# Fitting a nanobody to a helix of a HotDog domain

How does a binder grip a helix on which small hydrophobic side chains lie beside charged ones? It has to cover the first kind without burying the second unpartnered. That is the problem posed by this site on an Actinomycetes bacterium protein containing an acyl-CoA thioesterase-like N-terminal HotDog domain. The binder is a 117-residue nanobody. Every structure and binding effect here is computed, and none is measured.

Target: MTQPEALLLERLAVVLATSPAVPYLGLRGEIVDARVVVTLPGLEQHVGDVSQRSVHGGVLAAFLETAALAMLQAHGSGDPVKALSFTSAFVRPAQVVDTYAAVDVVRIGRRIAHVRVGAWQGDVDNFVATGQGTFSLR

Starting nanobody: EVQLVESGGGLVQPGGSLRLSCVGSGRTFDIGSMGWYRQAPGQEPEFLARIFRDGSTWYADSVKGRFTISRDLAKSTVYLQMDYLKPEDTAVYYCNAFLTRRFAFAWGQGTQVTVSS

Here is the predicted structure of the unmutated complex.
Amino acid sequence: MTQPEALLLERLAVVLATSPAVPYLGLRGEIVDARVVVTLPGLEQHVGDVSQRSVHGGVLAAFLETAALAMLQAHGSGDPVKALSFTSAFVRPAQVVDTYAAVDVVRIGRRIAHVRVGAWQGDVDNFVATGQGTFSLR
Amino acid sequence: EVQLVESGGGLVQPGGSLRLSCVGSGRTFDIGSMGWYRQAPGQEPEFLARIFRDGSTWYADSVKGRFTISRDLAKSTVYLQMDYLKPEDTAVYYCNAFLTRRFAFAWGQGTQVTVSS
């Protein structure tokens, strides 16, 4: 792990430790394939579809948005970031296992950031959900 | 293990200053960033300031311009200089450290700051 990734991971951990949404979701930061990602653990409280035993869509949506907010805050000055819009798309049912989200900043201006989030389980090619949105920077 | 001990709290009049210290001991090579929080009775804990290994700092809006975080890396010590203190700054002040190998936080026991005439 290089120093830039180590610093970003530490900043992300600090942000997640103070986030109101994190106790419910159980989010953590970690390194996966040399990238800093946000991880949603596979918890029974996240089950939405009993017949398929899949993660609730609302949990996935909250996860994607929270990951985007936290990563933007970790990259910046630590000031809170606010969501202006966020749209989720569910690609396939998510199993009750760890889900990883990578956050890509598509465009960053002085006051607005545009972000995409991709989430997967197991193999990085096994996408379960995506999201995109705009966020107010301070 | 890492232990953190805060000091420098006390009673001060409005408009006064205090300098808090937090000394880390034990496995101090594991310490990454160090920060300060406070909690007043009946309120949620409040983030104040944090300093990272690269020297970068984060501050809460409520204390920007009045509080300054600094460090002495050789002593594994972080400081919080608090100027222009107000009665609303009355709280227990906590230091914490992010432990890079443990991926976890260590907390001090806290030091009381009371701003009162």
């Amino acid at each position: 792990m290089t120093q830039p990734e180590a610093l970003l991971l530490e900043r992300l951990a600090v942000v997640l430790a103070t986030s109101p949404a994190v106790p419910y979701l159980g989010l953590r930061g970690e390194i996966v394939d040399a990238r800093v990602v946000v991880t949603l653990p596979g918890l029974e409280q996240h089950v939405g579809d009993v017949s398929q035993r899949s993660v609730h869509g609302g949990v996935l949506a909250a996860f994607l948005e929270t990951a985007a907010l936290a990563m933007l805050q970790a990259h910046g000055s630590g000031d809170p970031v606010k969501a202006l819009s966020f749209t989720s798309a569910f690609v396939r049912p998510a199993q009750v296992v760890d889900t990883y989200a990578a956050v890509d900043v598509v465009r960053i201006g002085r006051r607005i950031a545009h972000v995409r989030v991709g989430a997967w389980q197991g193999d990085v090619d096994n996408f379960v959900a995506t999201g995109q949105g705009t966020f107010s920077l301070r | 293990e890492v232990q953190l001990v805060e000091s420098g709290g006390g009673l001060v009049q409005p408009g006064g200053s205090l300098r808090l210290s937090c000394v880390g001991s034990g496995r101090t090579f594991d310490i990454g960033s160090m920060g300060w929080y406070r909690q007043a009775p009946g309120q949620e804990p409040e983030f104040l300031a944090r300093i990272f290994r690269d020297g970068s700092t984060w501050y809460a809006d409520s204390v920007k311009g009045r509080f300054t975080i600094s460090r002495d890396l050789a002593k594994s010590t972080v400081y919080l200089q608090m100027d222009y203190l107000k009665p609303e700054d009355t709280a227990v002040y906590y230091c914490n450290a992010f432990l890079t190998r443990r991926f976890a936080f260590a907390w001090g026991q806290g030091t009381q700051v009371t701003v009162s005439s």

Numbering runs sequentially along each chain, without an antibody scheme. Each design is compared with the baseline, the best design so far.

## The hydrophobic face of the helix

The binder's Phe103, in CDR3, rests against the target's Leu9 and Ala13. Does changing phenylalanine 103 to valine strengthen or weaken the complex?

Result: It is predicted to strengthen it, and valine joins the baseline. Only the Leu9 contact remains, so the ring may have been too bulky here.

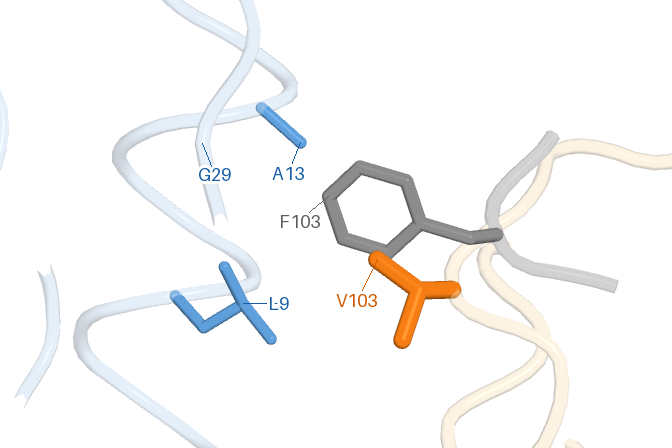
Phenylalanine 103 to valine near Leu9, Ala13 and Gly29, with the old side chain gray, the new one orange and the target's residues blue. Dashes in these pictures mark polar contacts in a single prediction; some don't hold up in repeat predictions, and the text doesn't count them.

In CDR2, the binder's Arg50 lies against the target's Val14. Can you tell whether arginine 50 to lysine improves or worsens binding?

Result: It greatly worsens predicted binding. No reliable pose emerges although the charge is conserved, and the single contact does not explain why.

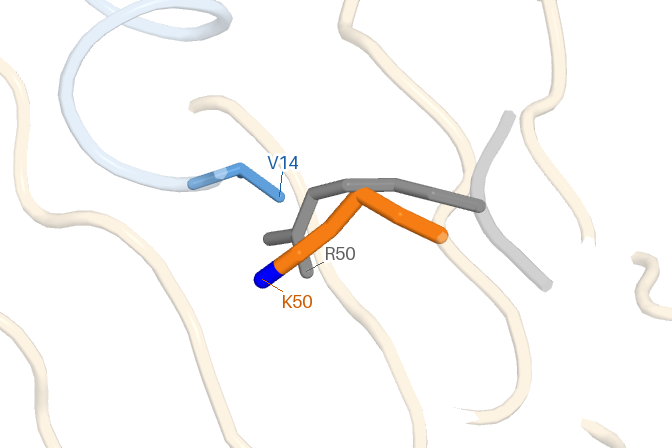
Arginine 50 to lysine beside the target's Val14.

CDR2's Trp58 covers the target's Arg11, Val14, Val15, Ala74, Ser77 and Gly78, and hydrogen-bonds to the Ser77 backbone. Is the binder improved by tryptophan 58 to asparagine?

Result: It appears not; modelled binding is far worse. The placement becomes uncertain, probably because a small amide cannot replace so broad a ring.

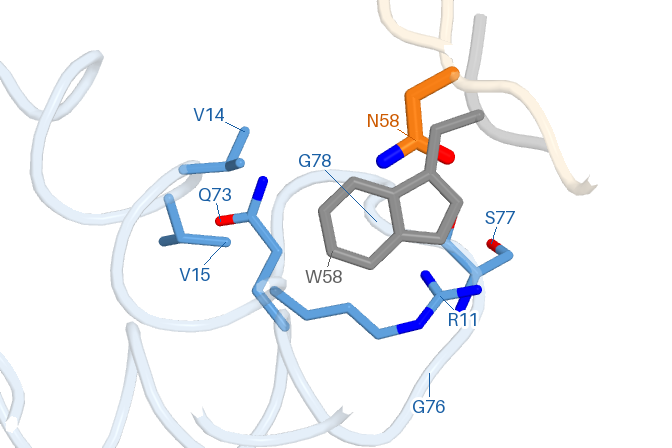
Tryptophan 58 to asparagine among the target's Arg11, Val14, Val15 and Ser77.

CDR3's Phe105 sits on the target's Ala13 and Val14. What is the verdict on phenylalanine 105 to methionine?

Result: Unfavorable, with much weaker predicted binding and no dependable pose. This shallow surface may suit a rigid ring better than a flexible chain.

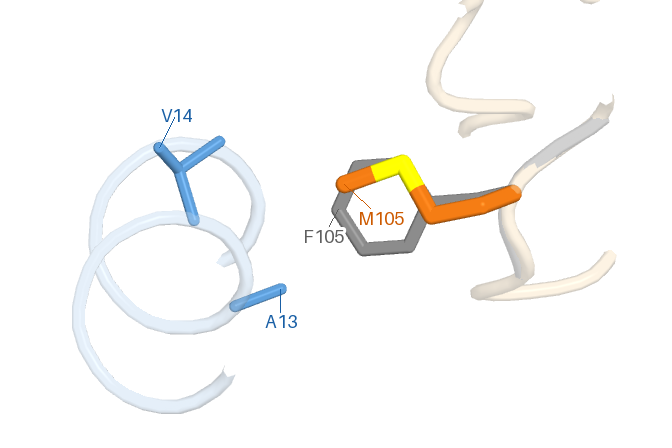
Phenylalanine 105 to methionine, overlaid on the earlier pose by the target's Ala13 and Val14.

## Around the target's Leu7 and Glu10

CDR2's Phe52 contacts the target's Leu7, Glu10 and Arg11, while the binder's Val103 meets Leu9. What is the consequence of phenylalanine 52 to methionine together with valine 103 to isoleucine?

Result: Sharply reduced binding is predicted. The complex has no trustworthy arrangement, and either substitution could be responsible.

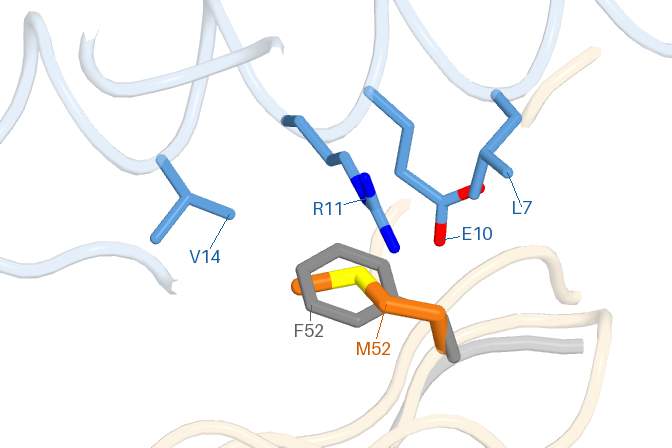
Phenylalanine 52 to methionine, overlaid on the earlier pose by the target's Leu7, Glu10 and Arg11.

CDR2's Asp54 only grazes the target's Leu7 and Arg11. If we change aspartate 54 to glycine, what happens to binding?

Result: Predicted binding decreases, and the pose is uncertain. Such light contacts explain little, though glycine might loosen the loop.

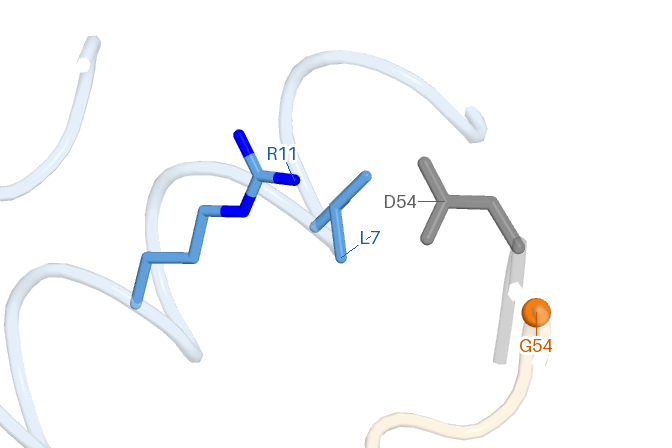
Aspartate 54 to glycine near the target's Leu7 and Arg11.

CDR1's Gly32 brushes the target's Glu10, which the binder's Phe52 touches along with Leu7 and Arg11. Does glycine 32 to alanine, with phenylalanine 52 to leucine, strengthen or weaken the complex?

Result: The pair greatly weakens the modelled complex, leaving no clear pose. Both designs lacking the ring at 52 fare badly, which suggests it matters, but neither isolates it.

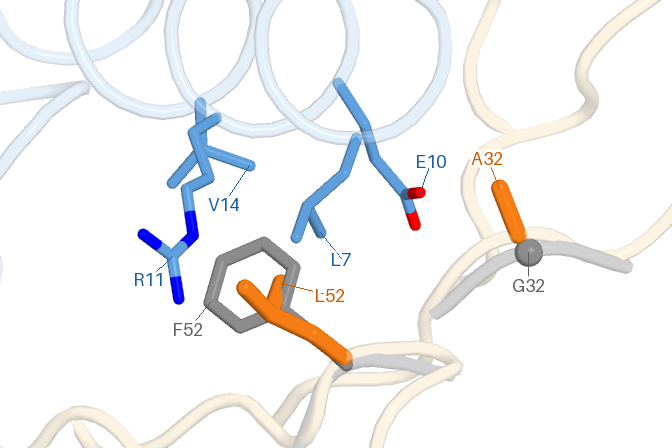
Glycine 32 to alanine and phenylalanine 52 to leucine, overlaid on the earlier pose by the target's Leu7, Glu10 and Arg11.

CDR1's Ser33 hydrogen-bonds to the target's Glu10 through both backbone and side chain. Will serine 33 to tyrosine improve or worsen binding?

Result: It is expected to worsen it greatly. No convincing pose is found; tyrosine keeps a hydroxyl but probably crowds the helix.

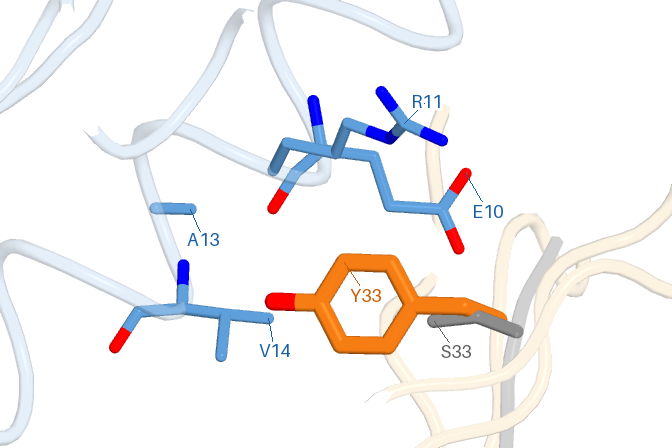
Serine 33 to tyrosine, overlaid on the earlier pose by the target's Glu10, Arg11 and Val14.

CDR2's Arg53 makes no lasting contact with the target. Is the binder improved by arginine 53 to serine?

Result: It appears so in the prediction, and serine enters the baseline. Its backbone and side chain both hydrogen-bond to the target's Glu10, while the binder's Ser33 gives up its backbone bond. A short donor seems well placed for this carboxylate.

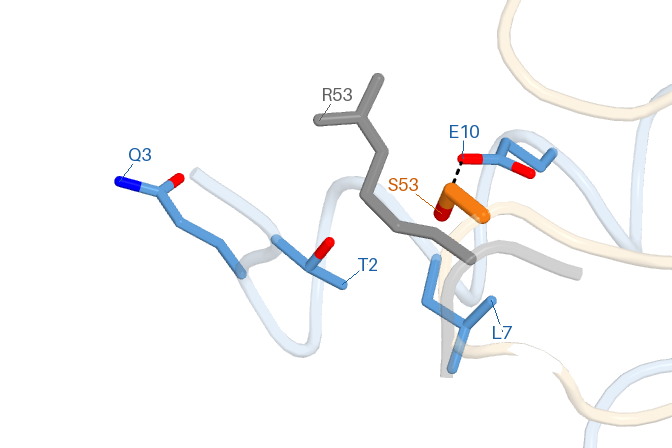
Arginine 53 to serine near the target's Leu7 and Glu10.

## The charged side of the helix and the neighboring strand

CDR2's Ser56 hydrogen-bonds to the target's Arg11, and the binder's Val103 now just skims Gly29 on a strand. What is the verdict on serine 56 to glutamate with valine 103 to asparagine?

Result: Favorable, with stronger predicted binding, so both are carried forward. Glu56 forms a salt bridge with Arg11, and Asn103 hydrogen-bonds to the Gly29 backbone. The binder's Phe98 gains the target's Leu9, and its Thr100 gains Met1 and Ala6, while its Phe52 leaves Leu7. Both new polar pairings look useful, but their shares cannot be separated.

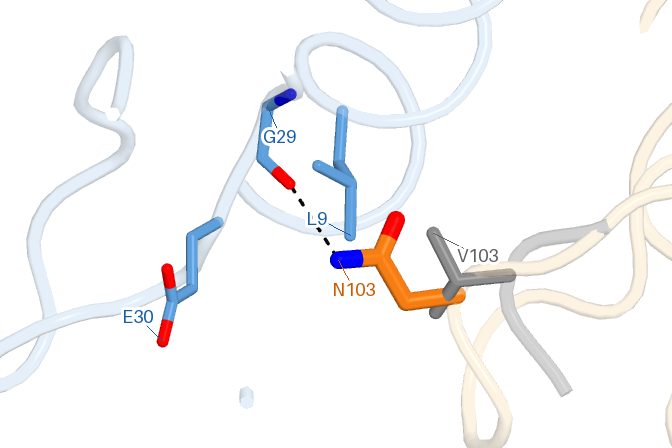
Valine 103 to asparagine by the target's Leu9, Gly29 and Glu30.

The binder's Ser53 holds the target's Glu10 through backbone and side chain. What follows from returning serine 53 to arginine?

Result: Greatly reduced binding is predicted. Arginine hardly reaches Glu10, although the binder's Thr100 gains a hydrogen bond to it. Opposite charge apparently counts for little without suitable geometry.

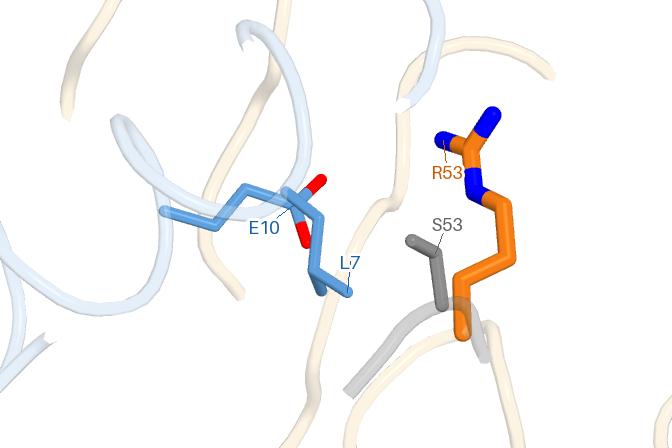
Serine 53 to arginine near the target's Leu7 and Glu10.

The binder's Trp58 still spans the target's Arg11, Val14, Val15, Ser77 and Gly78, bonding to the Ser77 backbone. What happens with tryptophan 58 to glycine?

Result: Computed binding falls steeply. Glycine keeps no stable contact, supporting the inference from asparagine that this position needs a large surface.

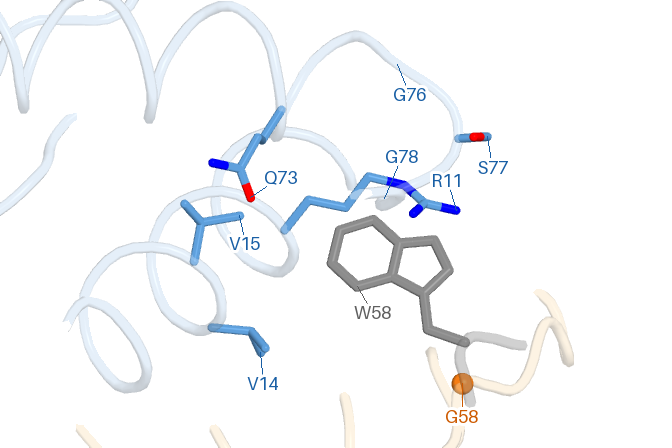
Tryptophan 58 to glycine among the target's Arg11, Val14, Val15 and Ser77.

Consider again the binder's Ser53, bonded to the target's Glu10. Does serine 53 to valine strengthen or weaken the complex?

Result: It weakens the predicted complex. Valine has no persistent contact, and the binder's Ser33 regains its backbone bond to Glu10. The binder's Phe98 loses Leu9, and its Thr100 loses Met1 and Ala6. Compactness seems insufficient without a hydroxyl.

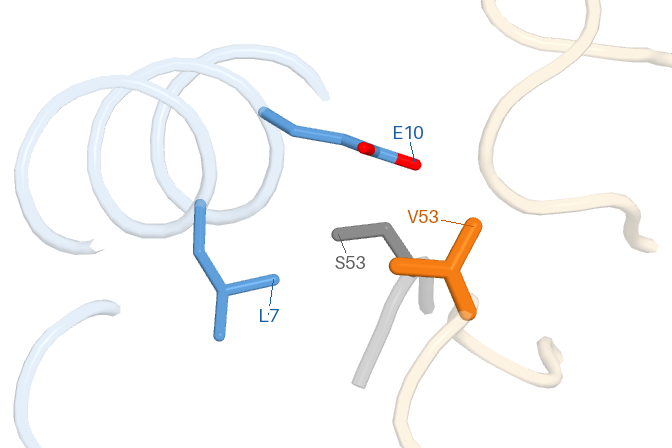
Serine 53 to valine near the target's Leu7 and Glu10.

## Along the helix from Ala6 to Val14

CDR3's Thr100 lies against the target's Met1 and Ala6. Can you tell whether threonine 100 to glutamate improves or worsens binding?

Result: It worsens modelled binding. The packing disappears, and the new carboxylate sits near the target's Glu10, where repulsion is likely.

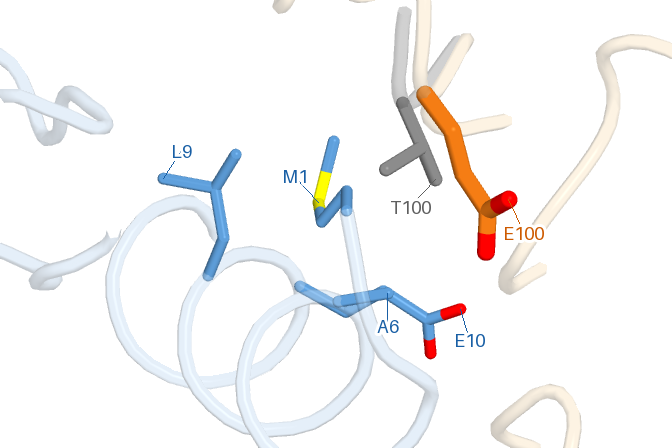
Threonine 100 to glutamate near the target's Met1, Ala6 and Glu10.

The binder's Asn103 bonds to the backbone of the target's Gly29. Is the binder improved by asparagine 103 to phenylalanine?

Result: It appears not; predicted binding is much worse, with no settled pose. The ring cannot make that bond and, as the earlier valine suggests, may be too large.

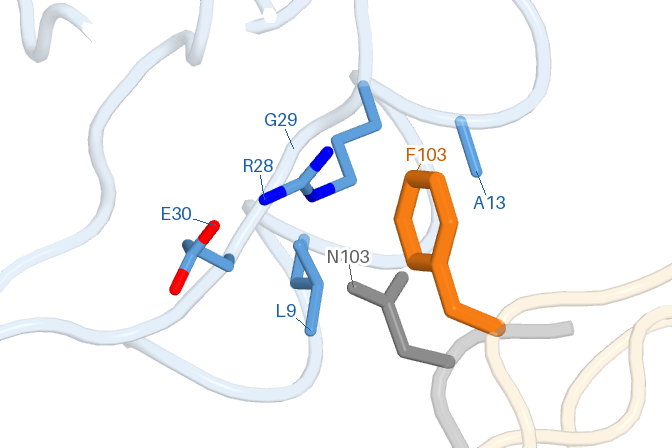
Asparagine 103 to phenylalanine near the target's Leu9, Ala13 and Gly29.

The binder's Arg50 still leans on the target's Val14. What is the verdict on arginine 50 to glycine?

Result: Favorable, with stronger computed binding, and glycine joins the baseline. It makes no steady contact itself, but the binder's framework Phe47 now meets Val14, its Ser33 rests on Glu10, and its Asp61 forms a salt bridge with Arg138. Removing a long cationic chain, which lysine does not achieve, may let the neighbors settle closer.

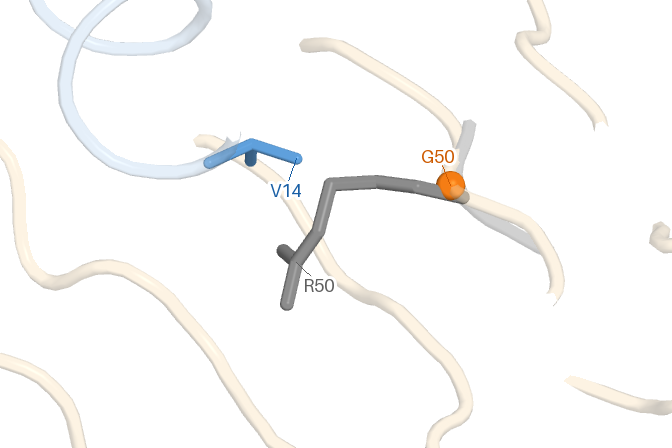
Arginine 50 to glycine beside the target's Val14.

The binder's Ser33 now rests against the target's Glu10. If we change serine 33 to aspartate, what happens to binding?

Result: Predicted binding drops sharply, and no credible pose remains. Two adjacent carboxylates would probably repel.

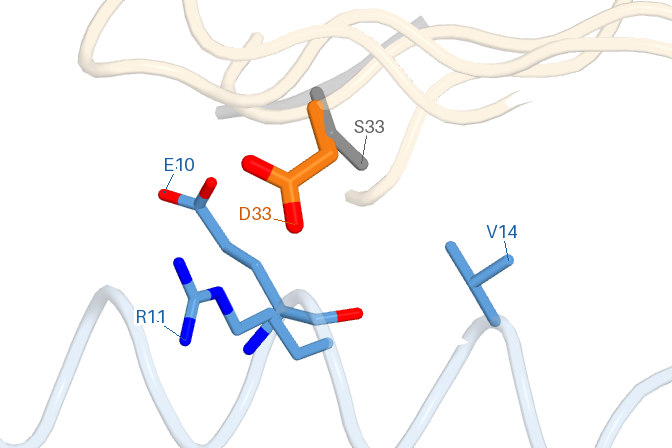
Serine 33 to aspartate, overlaid on the earlier pose by the target's Glu10, Arg11 and Val14.

## What the target wants

The best design carries Gly50, Ser53, Glu56 and Asn103. It has a confidently modelled interface and is predicted to bind far better than the starting nanobody.

Its sequence: EVQLVESGGGLVQPGGSLRLSCVGSGRTFDIGSMGWYRQAPGQEPEFLAGIFSDGETWYADSVKGRFTISRDLAKSTVYLQMDYLKPEDTAVYYCNAFLTRRNAFAWGQGTQVTVSS

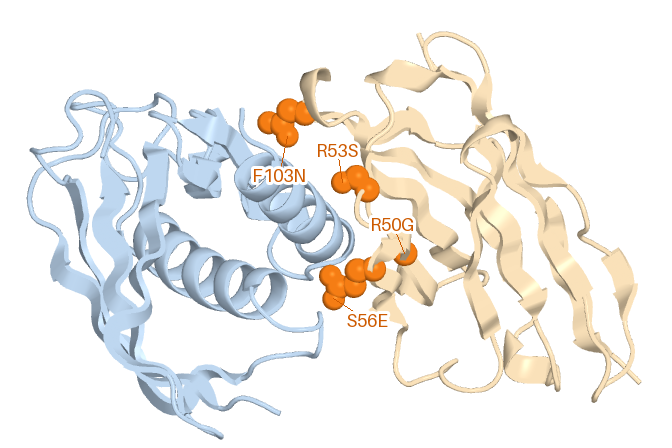
The final complex, with the target pale blue, the binder pale orange and side chains that differ from the start as orange spheres.

The predictions favor aromatic cover for the helix. The binder's Trp58 spans the target's Arg11, Val14, Val15 and the Ser77 loop, and its Phe105 covers Ala13, Val14 and Ala17. The binder's Phe52, Phe98, Phe47 and Tyr37 add packing, though none is tested alone.

They also favor well-placed polar partners: serine at binder position 53 for the target's Glu10 and, supported as a pair, glutamate at 56 for Arg11 and asparagine at 103 for the Gly29 backbone. In the framework, Asp61 and Lys64 pair with the target's Arg138 and Asp79. Binder position 50 does best as glycine, with Ser33, Asp54 and Thr100 retained.

The predictions argue against shrinking the binder's Trp58, trading its Phe105 for a flexible chain, adding bulk at 33, 53 or 103, and placing acids at 33 or 100, beside the target's Glu10.